The target is a bacterial nucleotidyl transferase of the AbiEii/AbiGii toxin family. Its binding site combines a helical surface, where hydrophobic side chains lie among charged ones, with a loop rich in leucine and proline.

Target sequence: MEQSKTADGIKIDSLLDIAVNKTFTIYQKPRGRDFIDLYLIIKEKEWSFTDLRKKARSKFETHMDPLQMAKQLLEADIVVDYPRMLLPLEPKIWQDFWKQEAAKLKNEALV

The binder is a nanobody of 123 residues, with this starting sequence: QVQLVESGGGLVQAGGSLRLSCAASGSVSDINAMGWYRQAPGKERELVAAIILRTITVYADSVKGRFTISRDNAKNTVYLQMNSLKPEDTAVYYCNFGNLFVEDYDDPDNIYWGKGTPVTVSS

Predicted starting complex, target first:
């Protein structure tokens, strides 16, 4: 994706900053909205969760254990406080995405 | 003070087409989610279609292949092209705008609804 003239740096980076912050929020205490928001941002920008985790580790100066993160991602299947967003997504779509990311993290921890 | 104004509704025969439009009547910032819902008498409001950020679209199964959502990136305007209309599409259609970047996007202050535009599809 070209970030030419709209790359005032600050405005384009604000979406990345939101994604990095939500990655850390998921590690600590996620809400259903955090899973949905981050899924949408990742899909639109085609960013990787691995890169977002690296940026969150740097920004918040906190090691994020892969197995603990995998546990947090599996919360996407059991959170019950879905926001009444004006634009609700079918939950299976983002829940399946986060299950796949959790599986990747479990595999990282084994090897 | 922002109002959403729908237009383009009306009466149409089955098999026909309508194009709905929705525009904000004031300045809105950071709108990155726009959608259309509908409510038939005695039924709950249901999602018809949504466009999120620039490229992500979502459709109810009942309208896939018949309806197309789009937006004008230069304006905060969303459109719903409704083709091959059926009597079960009869409802009041509402647009809404929201901002996914706020920390609590289910806050009523971050969600705008239109007043609705009726669509009647006759046999």
């Amino acid at each position: 994706m070209e970030q030419s003239k709209t790359a005032d740096g600050i405005k384009i980076d604000s979406l990345l900053d939101i994604a990095v912050n939500k990655t850390f929020t998921i590690y600590q205490k996620p809400r259903g909205r955090d899973f949905i928001d981050l899924y949408l941002i990742i899909k639109e920008k085609e960013w990787s969760f691995t890169d977002l985790r690296k940026k969150a580790r740097s920004k918040f100066e906190t090691h994020m254990d892969p197995l603990q993160m995998a546990k947090q991602l599996l919360e996407a299947d059991i959170v019950v406080d879905y926001p009444r967003m004006l634009l609700p997504l079918e939950p299976k779509i983002w829940q399946d995405f986060w299950k796949q990311e959790a599986a990747k993290l479990k595999n990282e921890a084994l090897v | 003070q922002v109002q959403l104004v729908e237009s383009g509704g009306g009466l149409v025969q089955a098999g026909g087409s309508l194009r709905l439009s929705c525009a904000a009547s004031g300045s809105v910032s950071d709108i990155n989610a726009m959608g259309w819902y509908r409510q038939a008498p005695g039924k709950e409001r249901e999602l018809v279609a949504a466009i999120i950020l620039r490229t992500i679209t979502v459709y109810a199964d009942s309208v896939k292949g018949r309806f197309t959502i789009s937006r004008d990136n230069a304006k905060n305007t969303v459109y719903l092209q409704m083709n091959s209309l059926k009597p079960e599409d009869t409802a009041v259609y509402y647009c809404n705008f929201g901002n996914l970047f706020v920390e609590d996007y289910d806050d009523p202050d971050n969600i705008y609804w239109g007043k609705g535009t009726p669509v009647t599809v006759s046999s």

Numbering runs sequentially along each chain and follows no antibody scheme. All structures and binding effects here are predicted from computer models of the interface, and none is measured.

At the start, the binder's CDR2 lies against target Leu40 and Glu44 and reaches target loop residues Leu87 and Leu89. In CDR3, Phe101 rests on target Leu15 and Ile18, and Tyr105 on target Arg33 and Pro83. Framework Tyr37 hydrogen bonds to the backbone of the target loop.

## D104Y

Would dropping D104Y from the panel mean missing a better binder? No, predicted binding declines, so the starting design stays.

Asp104 in CDR3 has no steady target contact, and the tyrosine mutant cannot be placed reliably. The aspartate may help shape CDR3, but the contacts offer no explanation.

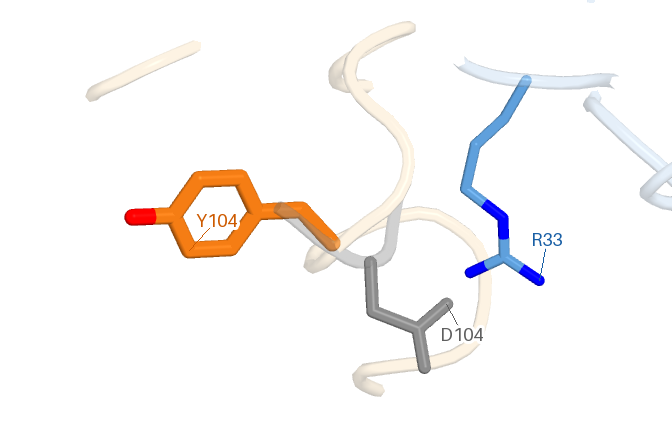
D104Y laid onto the earlier pose near target Arg33, with the old side chain gray, the new one orange and target residues blue. Only one of the repeated predictions is pictured each time, with dashes for its possible hydrogen bonds; the description keeps to bonds found in a majority of the models.

## G98Q

What does G98Q do to binding? It strengthens predicted binding and is carried forward.

Gly98 in CDR3 makes no lasting contact, whereas glutamine reaches target Leu86. The pose shifts, and binder Ile56 gains contact with target Lys43. The added side chain probably fills space beside the target loop that glycine leaves empty.

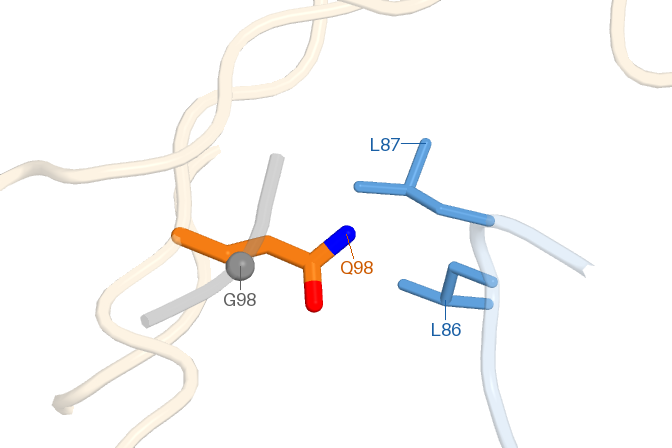
G98Q beside target Leu86 and Leu87.

## I31F/L53Y/E103D

Would I31F/L53Y/E103D bind better or worse than the best design so far? Better, by prediction, and all three mutations are kept.

In CDR1, Phe31 reaches target Leu15, where isoleucine had no steady partner. Tyr53 in CDR2 touches target Leu15 and Glu44, as leucine did. Asp103 in CDR3 gives up salt bridges to target Arg31 and Arg33 but keeps a backbone hydrogen bond with the latter. The pose shifts, bringing binder Ile52 onto target Pro88 and Leu89. Added hydrophobic packing may outweigh the lost charge pairs, though no mutation is isolated.

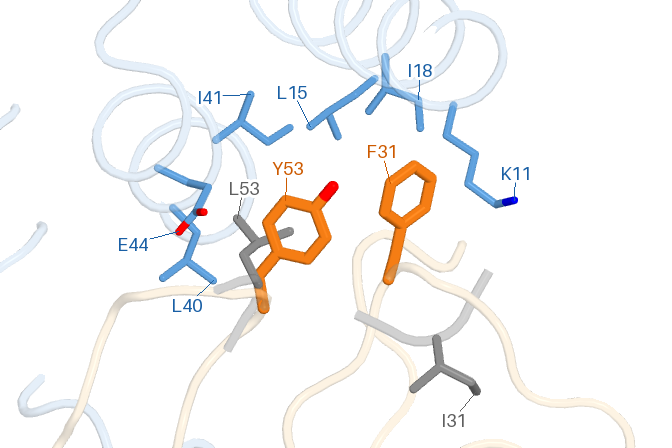
L53Y and I31F among target Leu15, Ile18, Leu40 and Glu44.

## R54K/D103F/D106Y

How does R54K/D103F/D106Y compare in affinity with the best design so far? It is predicted to fall short and is set aside.

Lys54 in CDR2 trades packing against target Glu44 for a backbone hydrogen bond. In CDR3, Phe103 loses the bond with target Arg33, and Tyr106 only grazes target Arg84, whose backbone the aspartate had bonded. Bulky rings seem poor replacements for these small polar groups.

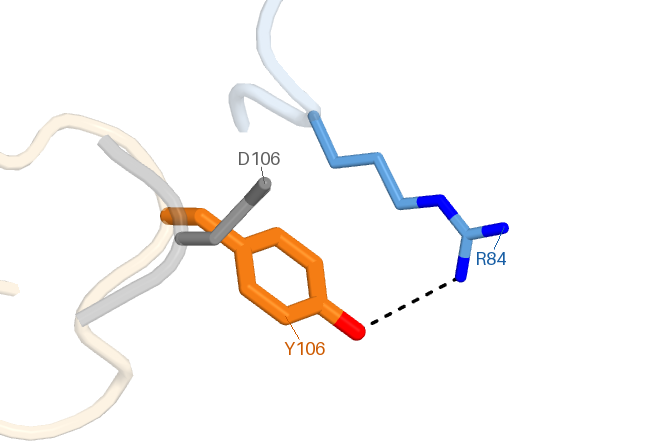
D106Y next to target Arg84.

## Y53L/R54E/Q98R

If I leave out Y53L/R54E/Q98R, do I miss a better binder? No, modelled binding weakens, and the mutant is not kept.

Binder Leu53 retains target Glu44 but loses target Leu15. Binder Glu54 forms a backbone hydrogen bond with that glutamate while bringing a like charge close. Binder Arg98 touches target Leu86 but loses glutamine's contact with target Met85. Binder Phe31 and Ile52 also shed contacts, so thinner hydrophobic packing may be responsible.

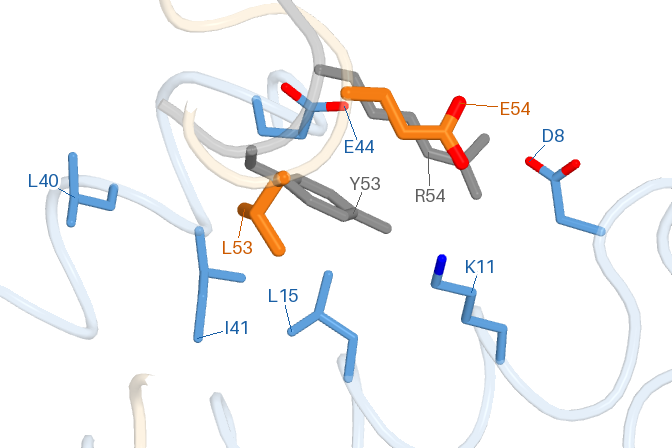
Y53L and R54E near target Leu15, Leu40 and Glu44.

## D30S/F101R/I111L

How does D30S/F101R/I111L affect binding? It weakens predicted binding sharply and is discarded.

No reliable pose emerges, leaving only the old contacts as clues. Asp30 in CDR1 has no steady partner, and Ile111 in CDR3 only brushes target Leu86. Binder Phe101, however, nestles among target Leu15, Asp37, Leu40 and Ile41. A charged arginine in that largely hydrophobic patch is the likeliest cause, although the mutations are not separated.

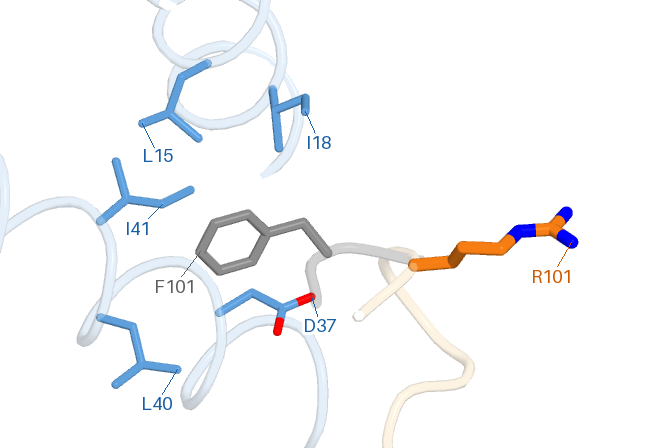
F101R laid onto the earlier pose among target Leu15, Ile18, Asp37, Leu40 and Ile41.

## Y53L/R54E/N99P

Is Y53L/R54E/N99P expected to bind better or worse than the best design so far? Far better, and all three mutations are carried forward.

Binder Leu53 again loses target Leu15, and binder Glu54 again makes a backbone hydrogen bond with target Glu44 despite their like charges. Position 99 in CDR3 has no steady contact as asparagine or proline. Elsewhere, binder Phe31 gains target Ile18 and binder Ile56 gains target Glu44, while binder Phe101 leaves target Leu40.

The same CDR2 pair fares worse alongside Q98R, which points to adding Pro99, retaining Gln98, or both. Proline restricts the backbone and may hold CDR3 in a useful shape.

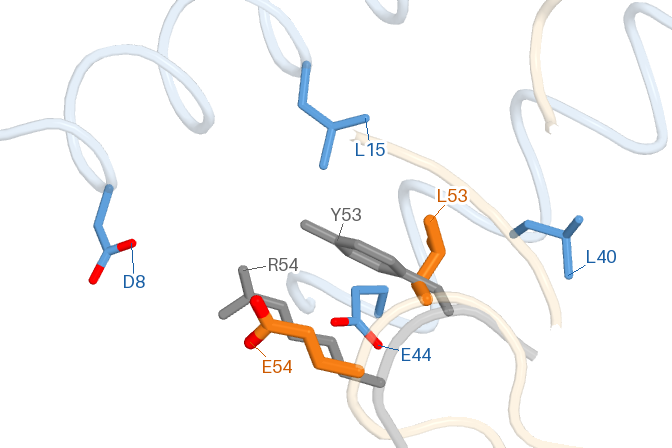
Y53L and R54E with target Asp8, Leu15, Leu40 and Glu44.

## F31L/V58W/I111F

Where does F31L/V58W/I111F stand against the best design so far? Its computed affinity is lower, so it is set aside.

Binder Leu31 keeps target Leu15 but loses target Ser14 and Ile18. Trp58 in CDR2 adds target Leu87, and binder Phe111 touches target Arg84 in place of Leu86. Binder Ile52 comes away from target Leu40 and Leu89. New contacts along the loop apparently fail to repay these losses.

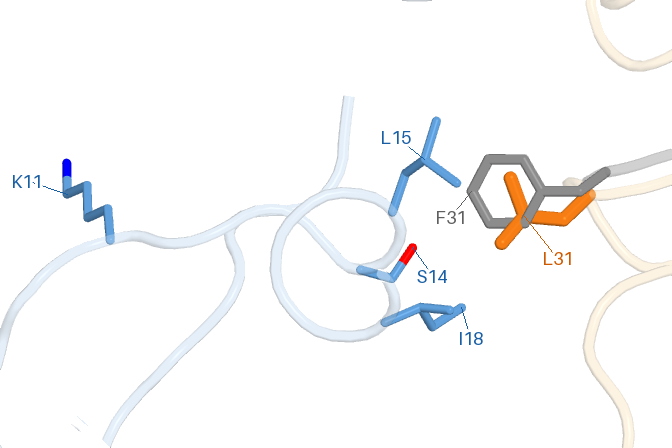
F31L facing target Lys11, Ser14, Leu15 and Ile18.

## D30Y/L53S/L100F

Would skipping D30Y/L53S/L100F mean overlooking a better binder? No, predicted binding falls steeply, and the mutant is dropped.

Before mutation, binder Asp30, Leu53 and Leu100 lie against target Lys11, Glu44 and Leu87, respectively. The mutant has no dependable pose. Serine may remove useful packing, or the rings may crowd their neighbors, but with all three CDRs altered the cause remains open.

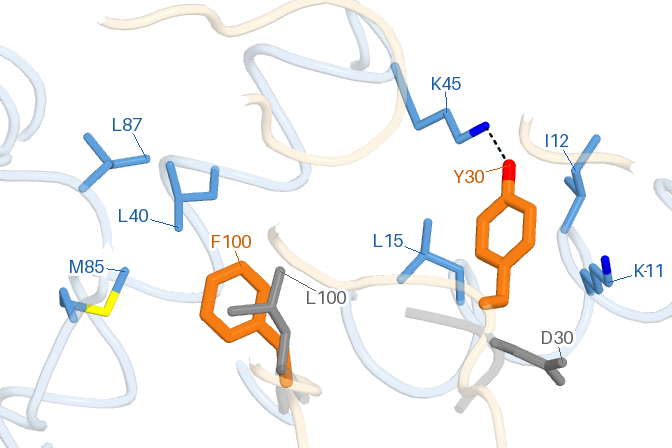
L100F and D30Y with target Lys11, Leu15, Met85 and Leu87.

## A33T/I56E/V58T

What happens to binding with A33T/I56E/V58T? It is predicted to weaken greatly, and none of these mutations is kept.

Thr33 in CDR1 touches target Leu87 more fully than alanine did, and binder Thr58 keeps target Pro88. Binder Glu56 loses isoleucine's contact with target Leu40 and places another negative charge near target Glu44. That exchange plausibly does the damage, despite a new salt bridge from binder Glu54 to target Lys45.

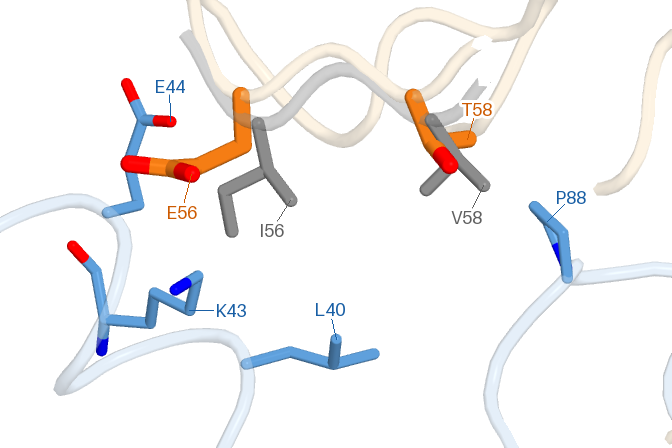
I56E and V58T beside target Leu40, Lys43, Glu44 and Pro88.

## F31L/E54T/T55S

Would F31L/E54T/T55S bind better or worse than the best design so far? Worse, according to the model, so it goes no further.

Binder Thr54 removes the like charge near target Glu44 and adds packing and a hydrogen bond there. Binder Ser55 keeps its bonds to that glutamate but loses packing. Binder Leu31 again loses target Ser14 and Ile18. Both F31L mutants decline, suggesting that the ring's reach matters, though neither tests it alone.

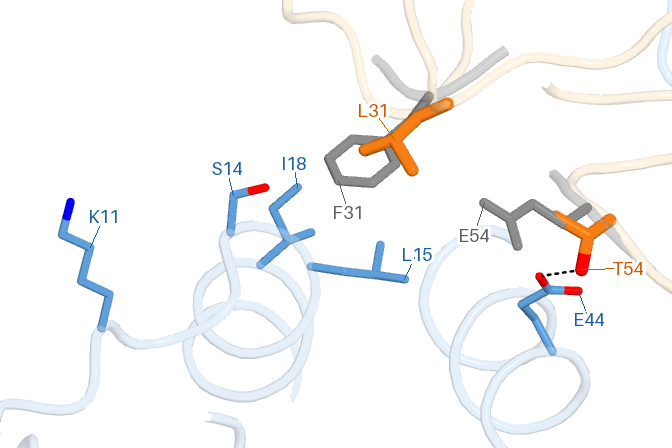
F31L and E54T with target Ser14, Leu15, Ile18 and Glu44.

## L53Y/I56A/L100S

How does the affinity of L53Y/I56A/L100S compare with that of the best design so far? It is predicted to fall far short, and the mutant is rejected.

Its pose is uncertain. Alanine shortens binder Ile56, which had covered target Leu40, Lys43 and Glu44, while serine replaces binder Leu100, the partner of target Leu87. Since binder Tyr53 appears in an earlier improvement, losing these two hydrophobic side chains is the more plausible cause.

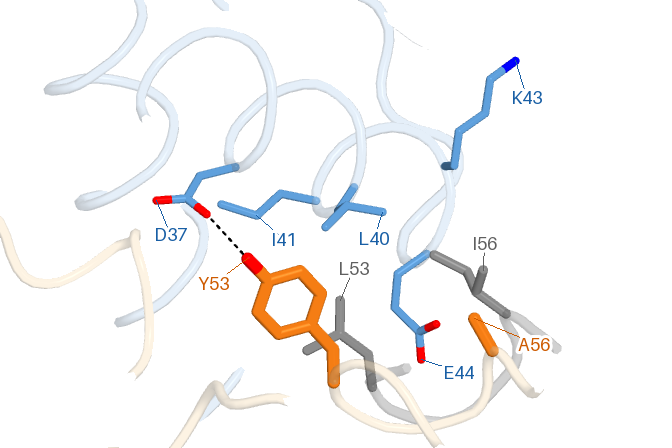
L53Y and I56A near target Leu40, Ile41, Lys43 and Glu44.

## E54I

If E54I comes off the panel, is a better binder lost? No, computed binding declines, and binder Glu54 stays.

Isoleucine keeps the backbone hydrogen bond with target Glu44, adds packing and removes the like charge, all of which looks helpful. Binder Ile52 does lose target Leu89, but the contacts do not clearly explain the result. Relieving an apparent repulsion need not improve a design.

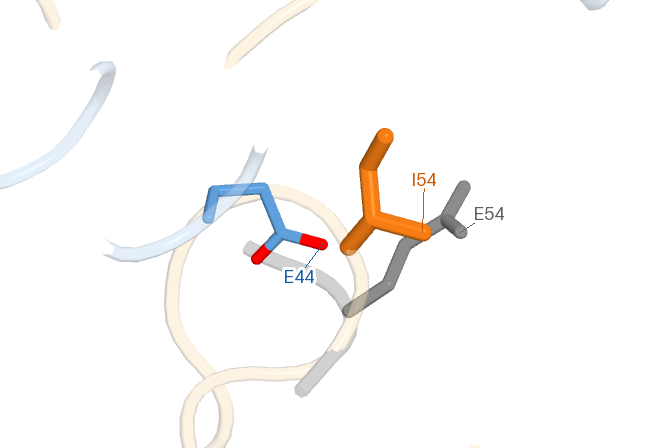
E54I beside target Glu44.

## Y105T

What does Y105T do to binding? Nothing notable: predicted binding holds steady, and the design keeps Tyr105.

This CDR3 tyrosine touches target Arg33, Asp37, Pro83 and Met85 and hydrogen bonds to the aspartate. Threonine keeps none of this, and binder Asp103 also loses its bond with target Arg33. The contacts do not account for such tolerance, so a well-connected residue may contribute less than it appears to.

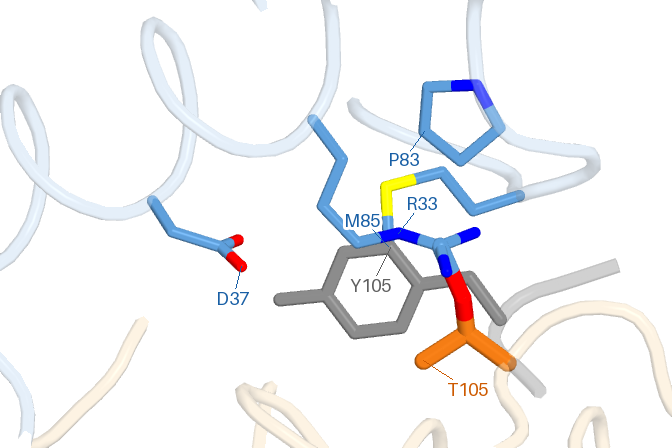
Y105T with target Arg33, Asp37, Pro83 and Met85.

## I56L/F101Y/Y105F

Does I56L/F101Y/Y105F bind better or worse than the best design so far? Far worse in the prediction, so it is discarded.

Binder Leu56 keeps isoleucine's partners, while binder Phe105 merely skims target Arg33. Binder Tyr101 retains target Asp37 but loses target Leu15, Ile18 and Ile41. Because position 105 tolerates threonine, suspicion falls on F101Y, whose hydroxyl may be hard to bury in this patch. No single mutant confirms that.

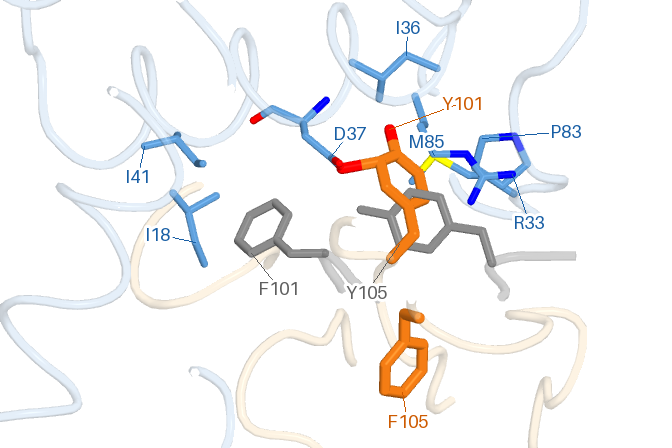
F101Y and Y105F among target Ile18, Arg33, Asp37, Ile41 and Pro83.

## T55S

How does T55S measure up to the best design so far? Its predicted affinity matches closely, and Thr55 is retained.

Serine at this CDR2 position preserves the hydrogen bonds to target Glu44 but loses threonine's packing. Binder Asp30 and Phe31 gain contact with target Lys11, and binder Leu53 with target Leu40. The methyl group seems dispensable, which suggests that the decline of F31L/E54T/T55S involves its other mutations.

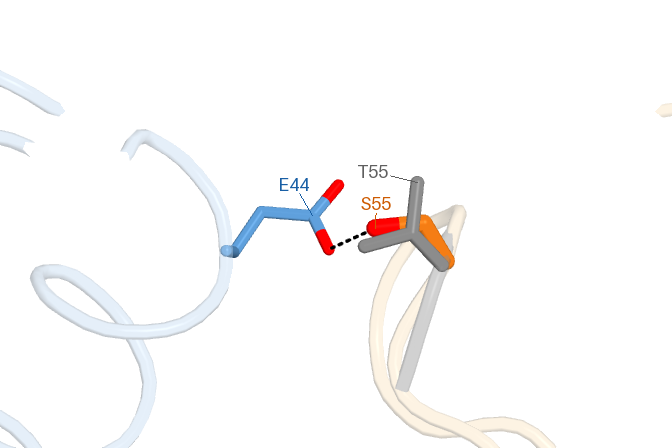
T55S next to target Glu44.

## T55H

Would omitting T55H mean missing a better binder? No, it is expected to bind about the same, and the design is unchanged.

Histidine maintains both hydrogen bonding and packing with target Glu44, while binder Val58 loses target Pro88. Threonine, serine and histidine can all donate a hydrogen bond, which may matter more here than size.

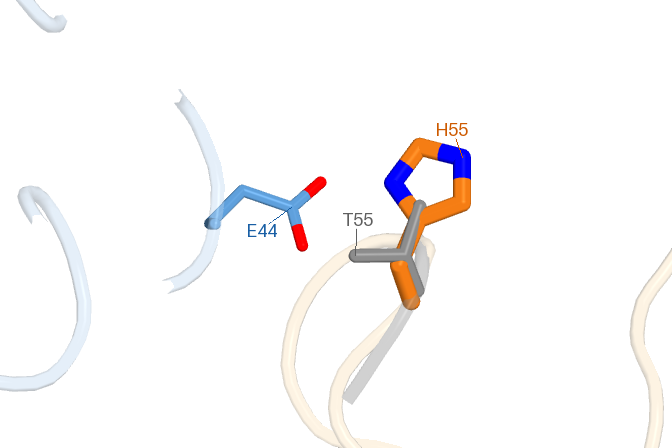
T55H next to target Glu44.

## The resulting design

The best design overall is the one produced by Y53L/R54E/N99P, with this sequence: QVQLVESGGGLVQAGGSLRLSCAASGSVSDFNAMGWYRQAPGKERELVAAIILETITVYADSVKGRFTISRDNAKNTVYLQMNSLKPEDTAVYYCNFQPLFVDDYDDPDNIYWGKGTPVTVSS

It differs from the start by I31F/R54E/G98Q/N99P/E103D, with position 53 back at leucine. It is predicted to bind far better than the starting nanobody, and its interface is modelled with confidence.

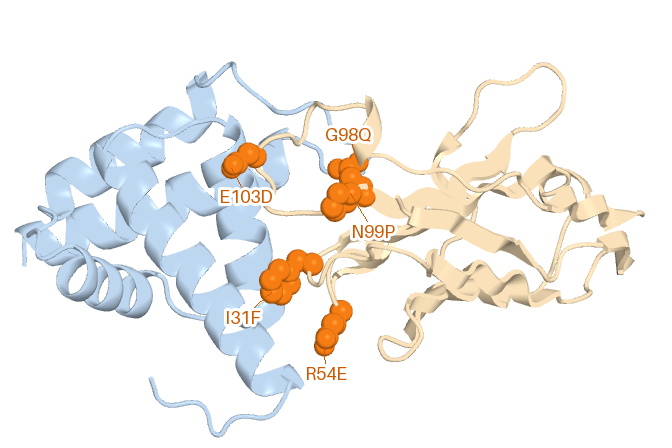
The final complex, with the target pale blue, the binder pale orange and side chains that differ from the start as orange spheres.

## What the target wants

On the helices, the predictions favor hydrophobic coverage: binder Phe31 and Phe101 over target Leu15 and Ile18, and binder Ile52 and Ile56 over target Leu40. Along the loop, they favor binder Gln98 at target Leu86, whose backbone it hydrogen bonds in the final model, and binder Leu100 at target Leu87, with binder Pro99 possibly steadying both. Of these, only Gln98 is tested alone.

Near target Glu44, binder position 55 accepts several hydrogen bond donors, and position 54 does better with glutamate than isoleucine. In CDR3, the predictions favor aspartate over aromatic rings at 103, 104 and 106, while Tyr105 can give way to threonine. The changes to avoid, judging from combined mutations, are a polar or charged group at binder position 101, a smaller side chain at 31, a small or acidic one at 56, and replacement of Leu100.